# Nanobody recognition of an Mrr-like N-terminal domain

The target was a restriction system protein Mrr-like N-terminal domain-containing protein from Rhodobacterales.

Target sequence: MIYREDQIRIEALIELSNSKSGTLTTTQLIELLEDRLAPNGKDAKIVDGRSDTYFSQKVRNLVSHRDQGLGLANQGLAIYNSEDESWTITEKGRNSIST

Starting nanobody, numbered sequentially rather than by an antibody scheme: QVQLVESGGGLVQAGGSLRLSCAASGITSNIVYMGWYRQAPGKERELVAGIYANIDLTYYADSVKGRFTISRDNAKNTVYLQMNSLKPEDTAVYYCAALRLEYPLEEYWGQGTQVTVSS

Predicted starting complex, target first:
Amino acid sequence: MIYREDQIRIEALIELSNSKSGTLTTTQLIELLEDRLAPNGKDAKIVDGRSDTYFSQKVRNLVSHRDQGLGLANQGLAIYNSEDESWTITEKGRNSIST
Amino acid sequence: QVQLVESGGGLVQAGGSLRLSCAASGITSNIVYMGWYRQAPGKERELVAGIYANIDLTYYADSVKGRFTISRDNAKNTVYLQMNSLKPEDTAVYYCAALRLEYPLEEYWGQGTQVTVSS
């Protein structure tokens, strides 16, 4: 399946909420999302001149886009720590996907 | 399954207003997010506004901030887009989308409603 960034953003909140600490590195997040979402087609292809798939690049784009628009940090749903390259979900983030 | 039905599109003069509605039916429990997207001819579909079902959190594209307002009526499973001060650049097919919390998320789209703003 091909995934858009807005879908991946909410899927990432789900993984963070399900983690013990509420914290995952970007690499851990990519692994968990790839395992659960099983991307295929173009999303599974390696990006030209890179070592990432198109899917993993979309997960990394959550970091680049974090401070604007629907970005997780901009919306107060998760905090990014650039030193650890990790995301930590906020209480607001947990509530956004609570039912 | 979830079905989304948009309504409220039409032809309006620049400076005018329209209100779009998106009614969700079927298995609507666990919808966590709904959004309005638009696509003009020859352009990519873009997010216009979004709203979370369970927290008071909305988003607007820069091009519509201050003119458009998204709102929800959870009792009716309906999301609205109030569009004021419309410009010819707002001309597009407007689509409603919903994300239902499953593993993985389930995504649903309406068929779209045409909005045409004449100068």

All structures and binding changes described here were computed by a predictive model, not measured.

## 1. Y52V/E107Q

The nanobody's Y52, in CDR2, rested against target S96, while E107, in CDR3, formed a salt bridge with target R4. The variant was strongly disfavored by the calculation, and the starting design remained the lead. No reliable pose emerged, so new contacts could not be assigned. Losing the charge pair, the aromatic ring or both may have been responsible.

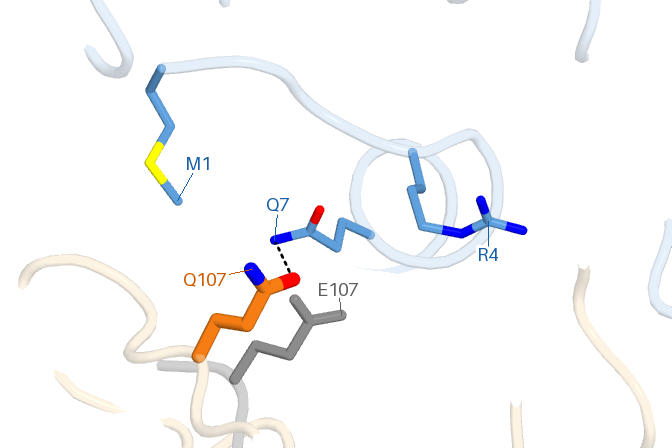
E107Q near target M1, R4 and Q7, with the old side chain gray, the new one orange and target residues blue. Here and below, any dashes link polar atoms that lie close in one sampled model; a bond that most other predictions lack is treated as absent in the text.

## 2. Y59H/L101R

Y59 in CDR2 lay against target loop residues G69 and L70, and L101 in CDR3 touched target I14 and T99. Predicted affinity was much higher, and this variant became the current lead. H59 kept the L70 contact. R101 retained leucine's partners and also reached target I97, hydrogen-bonding to its backbone. Nearby, Y103 gained a hydrogen bond to target E15. Arginine plausibly suited the site because its stem can cover nonpolar surface while its tip donates hydrogen bonds, although neither mutation was tested alone.

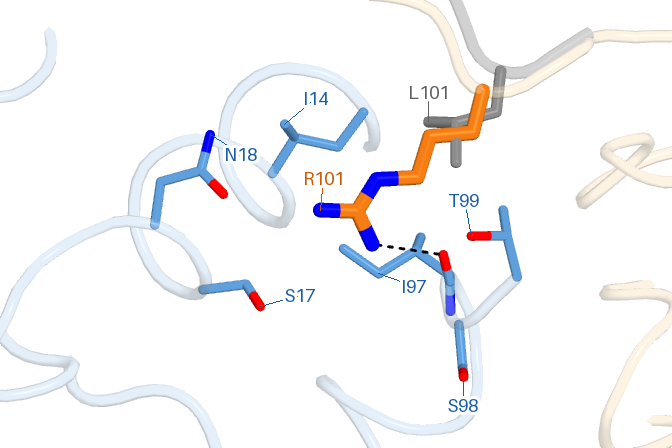
L101R beside target I14, I97 and T99.

## 3. N30Y/L105S

N30 in CDR1 touched target T99. L105 in CDR3 covered I10, E11 and I14 on a target helix and bonded to E11 through its own backbone. The variant was expected to be a much weaker binder than the current lead. Y30 still met T99, but S105 offered only a hydrogen bond to E11, and Y103 lost target I14 and E15. Serine was probably too small and polar to cover the isoleucines.

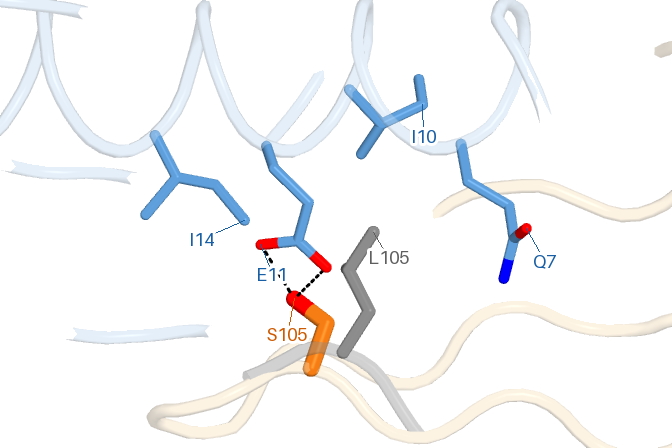
L105S facing target I10, E11 and I14.

## 4. L57Y/R101P

L57 in CDR2 sat among target Q75, L77 and K92, while R101 contacted target I14, I97 and T99. The calculation heavily disfavored this pair and gave no dependable pose. Proline cannot supply arginine's hydrogen bond and restricts the backbone, while tyrosine may have crowded position 57, but these explanations remained conjecture.

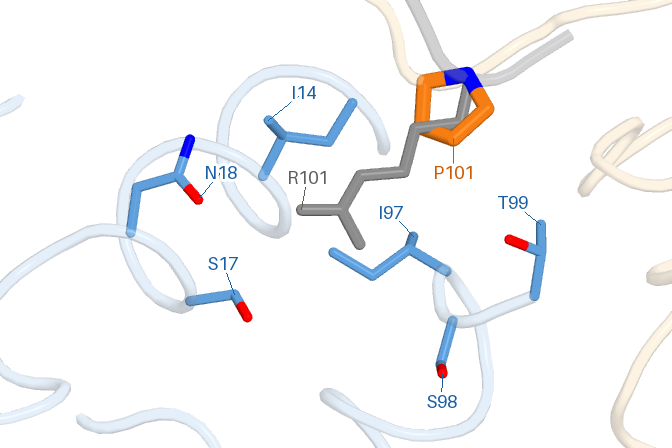
R101P with target I14, I97 and T99.

## 5. Y33I/L57F

Y33 in CDR1 leaned on target I10, and L57 again started among target Q75, L77 and K92. Predicted affinity was lower. I33 preserved the I10 contact, but F57 reached only Q75, and neighboring Y52 lost target I10 and L77. A rigid ring may have fitted position 57 less well than branched leucine, though Y33I could also have contributed.

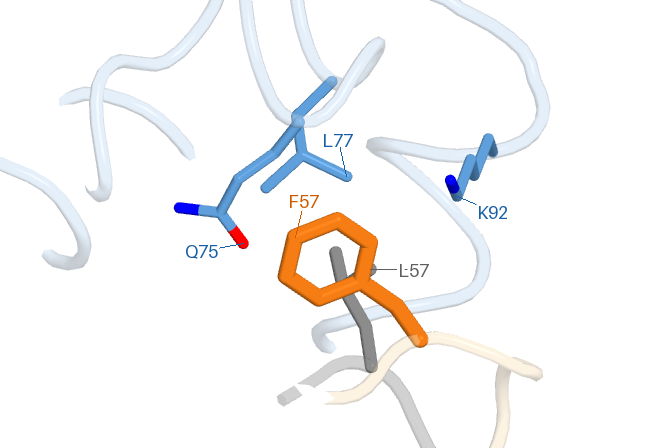
L57F near target Q75, L77 and K92.

## 6. N30Y/L105F

N30, next to target T99, again became tyrosine, while phenylalanine replaced the leucine covering target I10, E11 and I14. A weaker binder was expected. F105 kept those contacts and added target I97, but Y33 and Y52 both lost target I10, suggesting that the ring disturbed its neighbors. The penalty was smaller than in variant 3, which shared N30Y, so position 105 apparently tolerated a large hydrophobe better than serine.

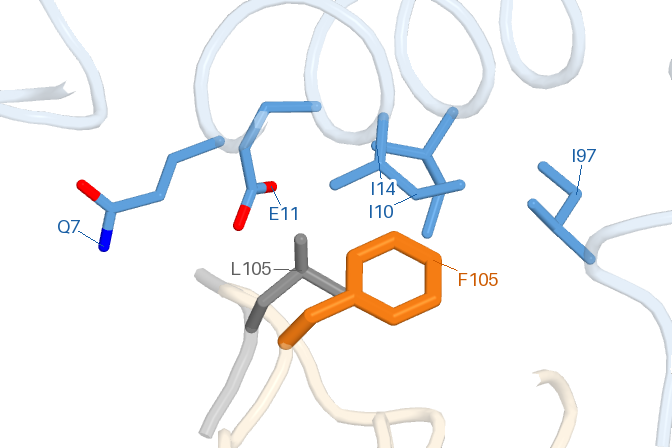
L105F among target I10, E11, I14 and I97.

## 7. Y52F/Y103F

Both mutations removed a tyrosine hydroxyl. Y52 touched target I10, L77 and S96; Y103 in CDR3 touched target I14, E15 and R36, hydrogen-bonding to E15 and R36. The variant was disfavored by the calculation. F52 retained only S96, while F103 stayed against I14 and R36 without hydrogen bonds. A hydroxyl can both donate and accept, so its loss between an acidic and a basic residue was a plausible cost.

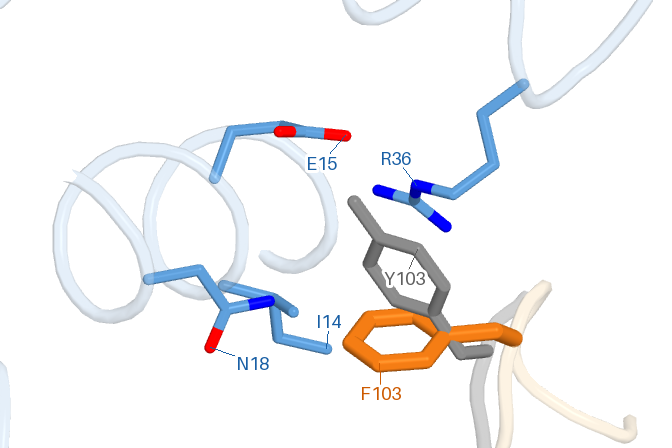
Y103F beside target I14, E15 and R36.

## 8. Y52A/H59D

These CDR2 mutations replaced Y52, which spanned target I10, L77 and S96, and H59, which rested on target L70. Predicted affinity fell below that of the current lead. A52 made no lasting target contact, whereas D59 touched G69 and L70 and hydrogen-bonded to the L70 backbone. That bond may have been too little to offset the space left by alanine or the cost of placing a charge beside leucine.

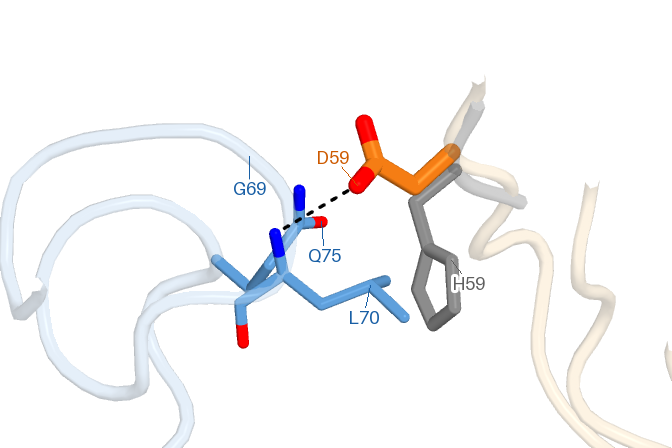
H59D at target G69 and L70.

## 9. Y52L/E102G

Y52 still contacted target I10, L77 and S96, while E102 in CDR3 only grazed target I14. This variant was expected to be a stronger binder and became the current lead, retaining H59 and R101. L52 and G102 merely brushed the same partners, so their own contacts did not explain the gain. However, N54 settled against target S96 and bonded to its backbone, and L99 reached target Q7, while L57 lost target L77. Leucine may have let CDR2 seat differently, or glycine may have relaxed CDR3.

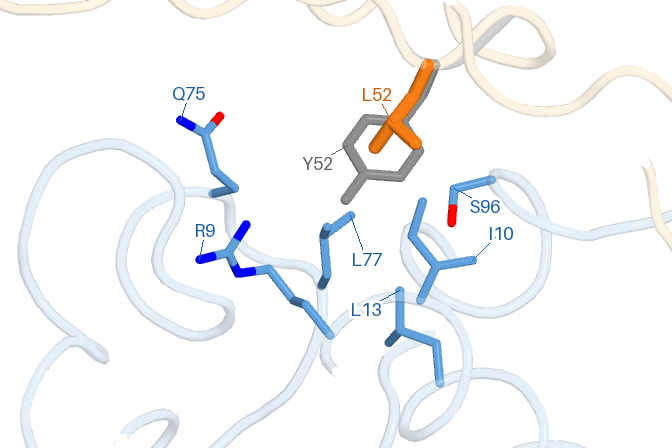
Y52L near target I10, L77 and S96.

## 10. L52Y/R101L

Two starting residues were restored, replacing L52, in light contact with target I10, L77 and S96, and R101, which touched target I14 and T99 and bonded to the I97 backbone. The calculation disfavored the reversion. Y52 pressed against I10 and S96, but L101 kept only I14, and N54 lost its bonds to the target's N95 and S96 backbone. A looser hold on the target's C-terminal stretch was a likely reason.

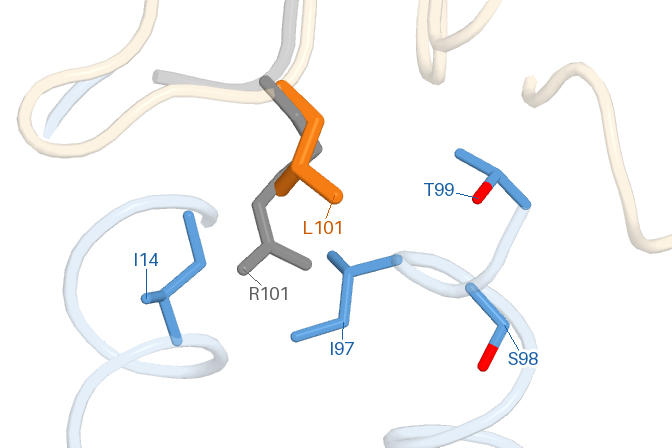
R101L with target I14, I97 and T99.

## 11. L99R/R101L

Arginine and leucine traded places in CDR3, where L99 had touched target Q7 and R101 had bridged target I14, I97 and T99. Predicted affinity was far lower. The nanobody adopted a different pose, with L101 against target N18 and R99 forming a salt bridge with target E11 while lying near the like-charged R36. The new charge pair apparently could not compensate for losing the original arrangement.

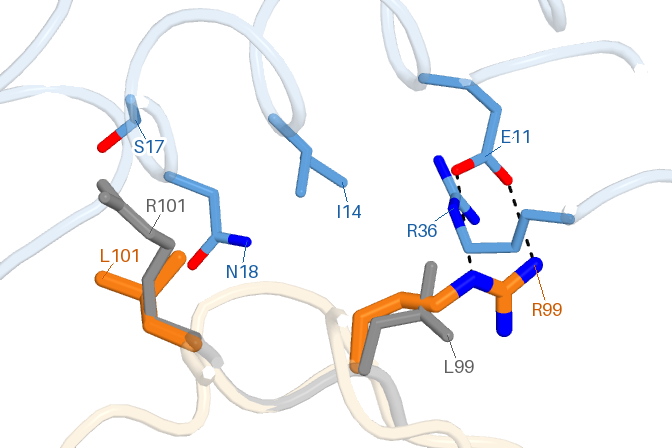
L99R and R101L near target E11, N18 and R36, with the old binder laid onto the new pose.

## 12. R101P/Y103W

R101 and Y103 both contacted target I14, with R101 hydrogen-bonded to the target's I97 backbone and Y103 to its E15 and R36. The variant was expected to bind far more weakly. P101 touched only target T99 and W103 only R36. Neither reproduced the hydrogen bonds or the contact with I14, which probably left this side of CDR3 poorly anchored.

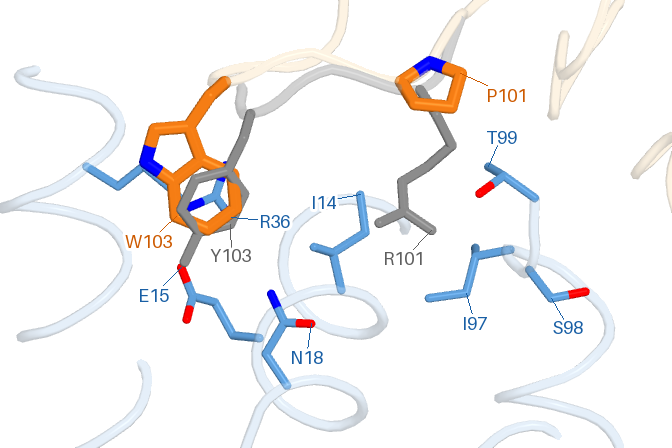
R101P and Y103W near target I14, E15, R36 and T99.

## 13. H59Y/R101Y

Tyrosines replaced H59, beside target L70, and R101, beside target I14, I97 and T99. Predicted affinity was essentially unchanged, and the current lead was kept. Y59 touched L70, and Y101 spanned I14 and T99 without the bond to I97. That bond therefore seemed dispensable when a large side chain of suitable shape filled the site.

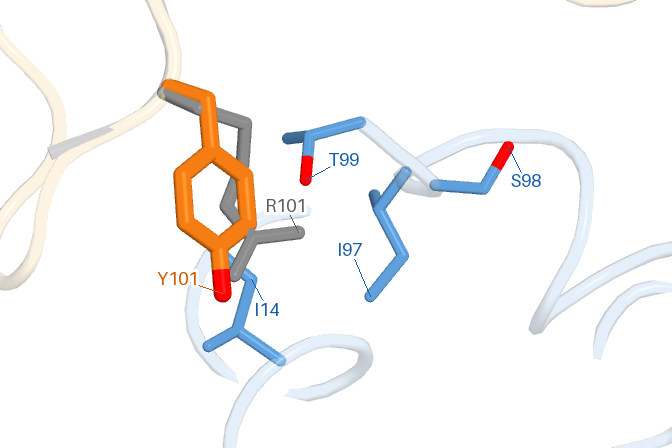
R101Y alongside target I14, I97 and T99.

## 14. D56G/H59Y

D56 in CDR2 had no persistent target contact, and H59 lay against target L70. The calculation neither favored nor disfavored the variant, so it was not carried forward. G56 likewise made no steady contact, and Y59 preserved the one with L70. Together with variant 13, this suggested that either ring served at position 59, and that R101 was the likelier source of the gain in variant 2.

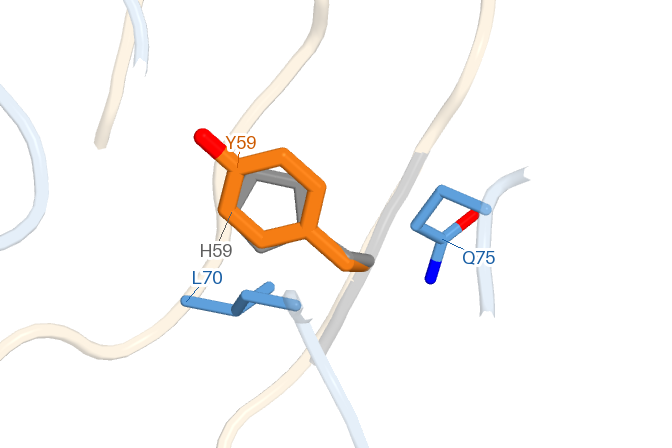
H59Y next to target L70 and Q75.

## 15. R101L/E107W

R101 contacted target I14, I97 and T99, while E107 formed a salt bridge with target R4 and a hydrogen bond with Q7. A much weaker binder was predicted. L101 kept I14 and T99 but not the I97 bond. W107 lay against target Q7 and I10 and bonded to E11, leaving R4 without its salt bridge. As in variant 1, removing this acid accompanied a large penalty, suggesting that the charge mattered, though neither variant isolated it.

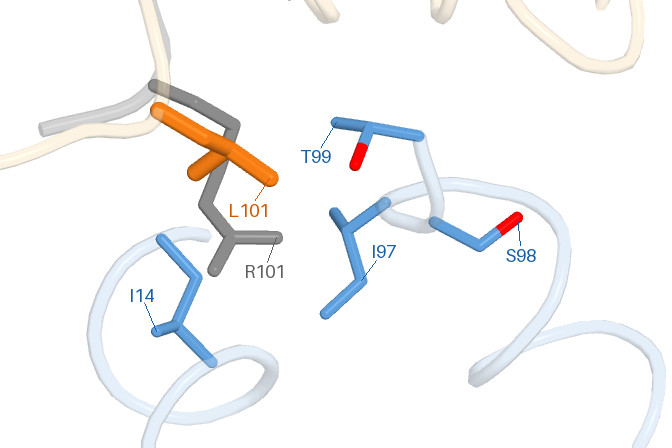
R101L near target I14, I97 and T99.

## 16. N30Y/P104N

N30 touched target T99, and P104 in CDR3 rested on target L37. Predicted affinity was lower. Y30 kept its partner, but N104 left L37 and only skimmed target R36, while Y103 lost target I14 and E15. Proline may have both supplied a nonpolar contact and held its neighbor in place, although a cost from N30Y could not be excluded.

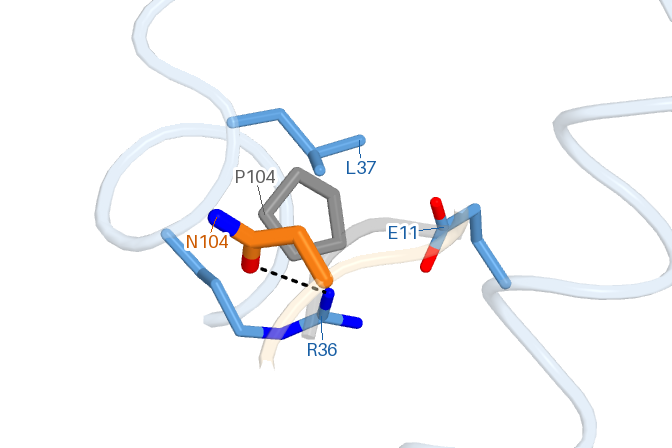
P104N near target R36 and L37.

## 17. N30S/I55A

Smaller residues replaced N30, at target T99, and I55 in CDR2, which lay across target K92, N95 and S96. The variant was disfavored by the calculation. S30 still touched T99, but A55 reached only S96, and N54 lost its bond to the S96 backbone. Alanine was probably too short to cover this helical surface.

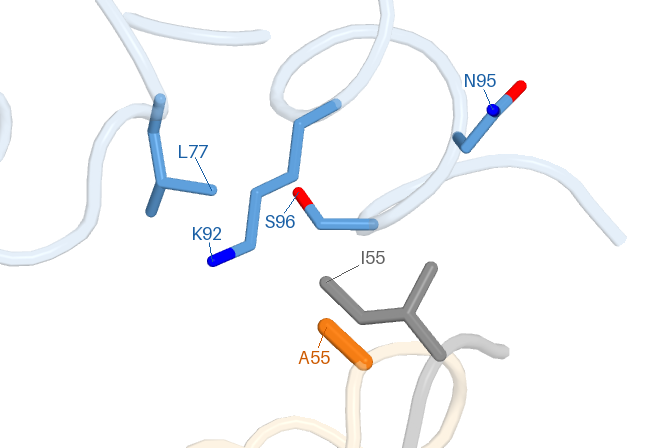
I55A facing target K92, N95 and S96.

## What the predictions favored

The best design was variant 9, carrying Y52L/Y59H/L101R/E102G. It had a confidently modelled interface and much higher predicted affinity than the starting nanobody.

Final sequence: QVQLVESGGGLVQAGGSLRLSCAASGITSNIVYMGWYRQAPGKERELVAGILANIDLTHYADSVKGRFTISRDNAKNTVYLQMNSLKPEDTAVYYCAALRRGYPLEEYWGQGTQVTVSS

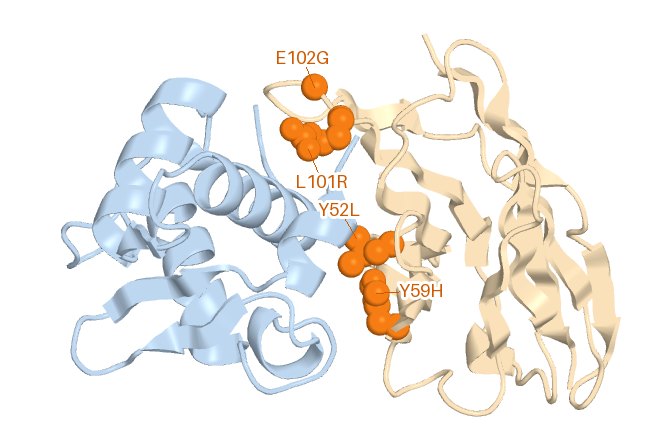
The final complex, with the target pale blue, the nanobody pale orange and side chains differing from the start as orange spheres.

Because mutations came in pairs, preferences at individual positions remained inferences. In CDR3, the predictions favored a medium-sized hydrophobe, L105, over target I10 and I14, a tyrosine at 103 between target E15 and R36, a proline at 104 against target L37, and an acid at 107 opposite target R4. Position 101 suited a long or large side chain spanning target I14 and T99, either arginine or tyrosine.

In CDR2, the favored arrangement had N54 hydrogen-bonding to the backbone of target N95, S96 and S98, supported by aliphatic residues at 55 and 57, with histidine or tyrosine at 59 against target L70. Leucine at 52 was favored together with glycine at 102.

The predictions argued against proline or leucine at 101, arginine at 99, aromatic rings at 57, and loss of the charge at 107 or the hydroxyl at 103. Variants with very small residues at 52, 55 or 105 also fared poorly. Added bulk or a new hydrogen bond was of little predicted value when neighboring residues lost their hold on the target.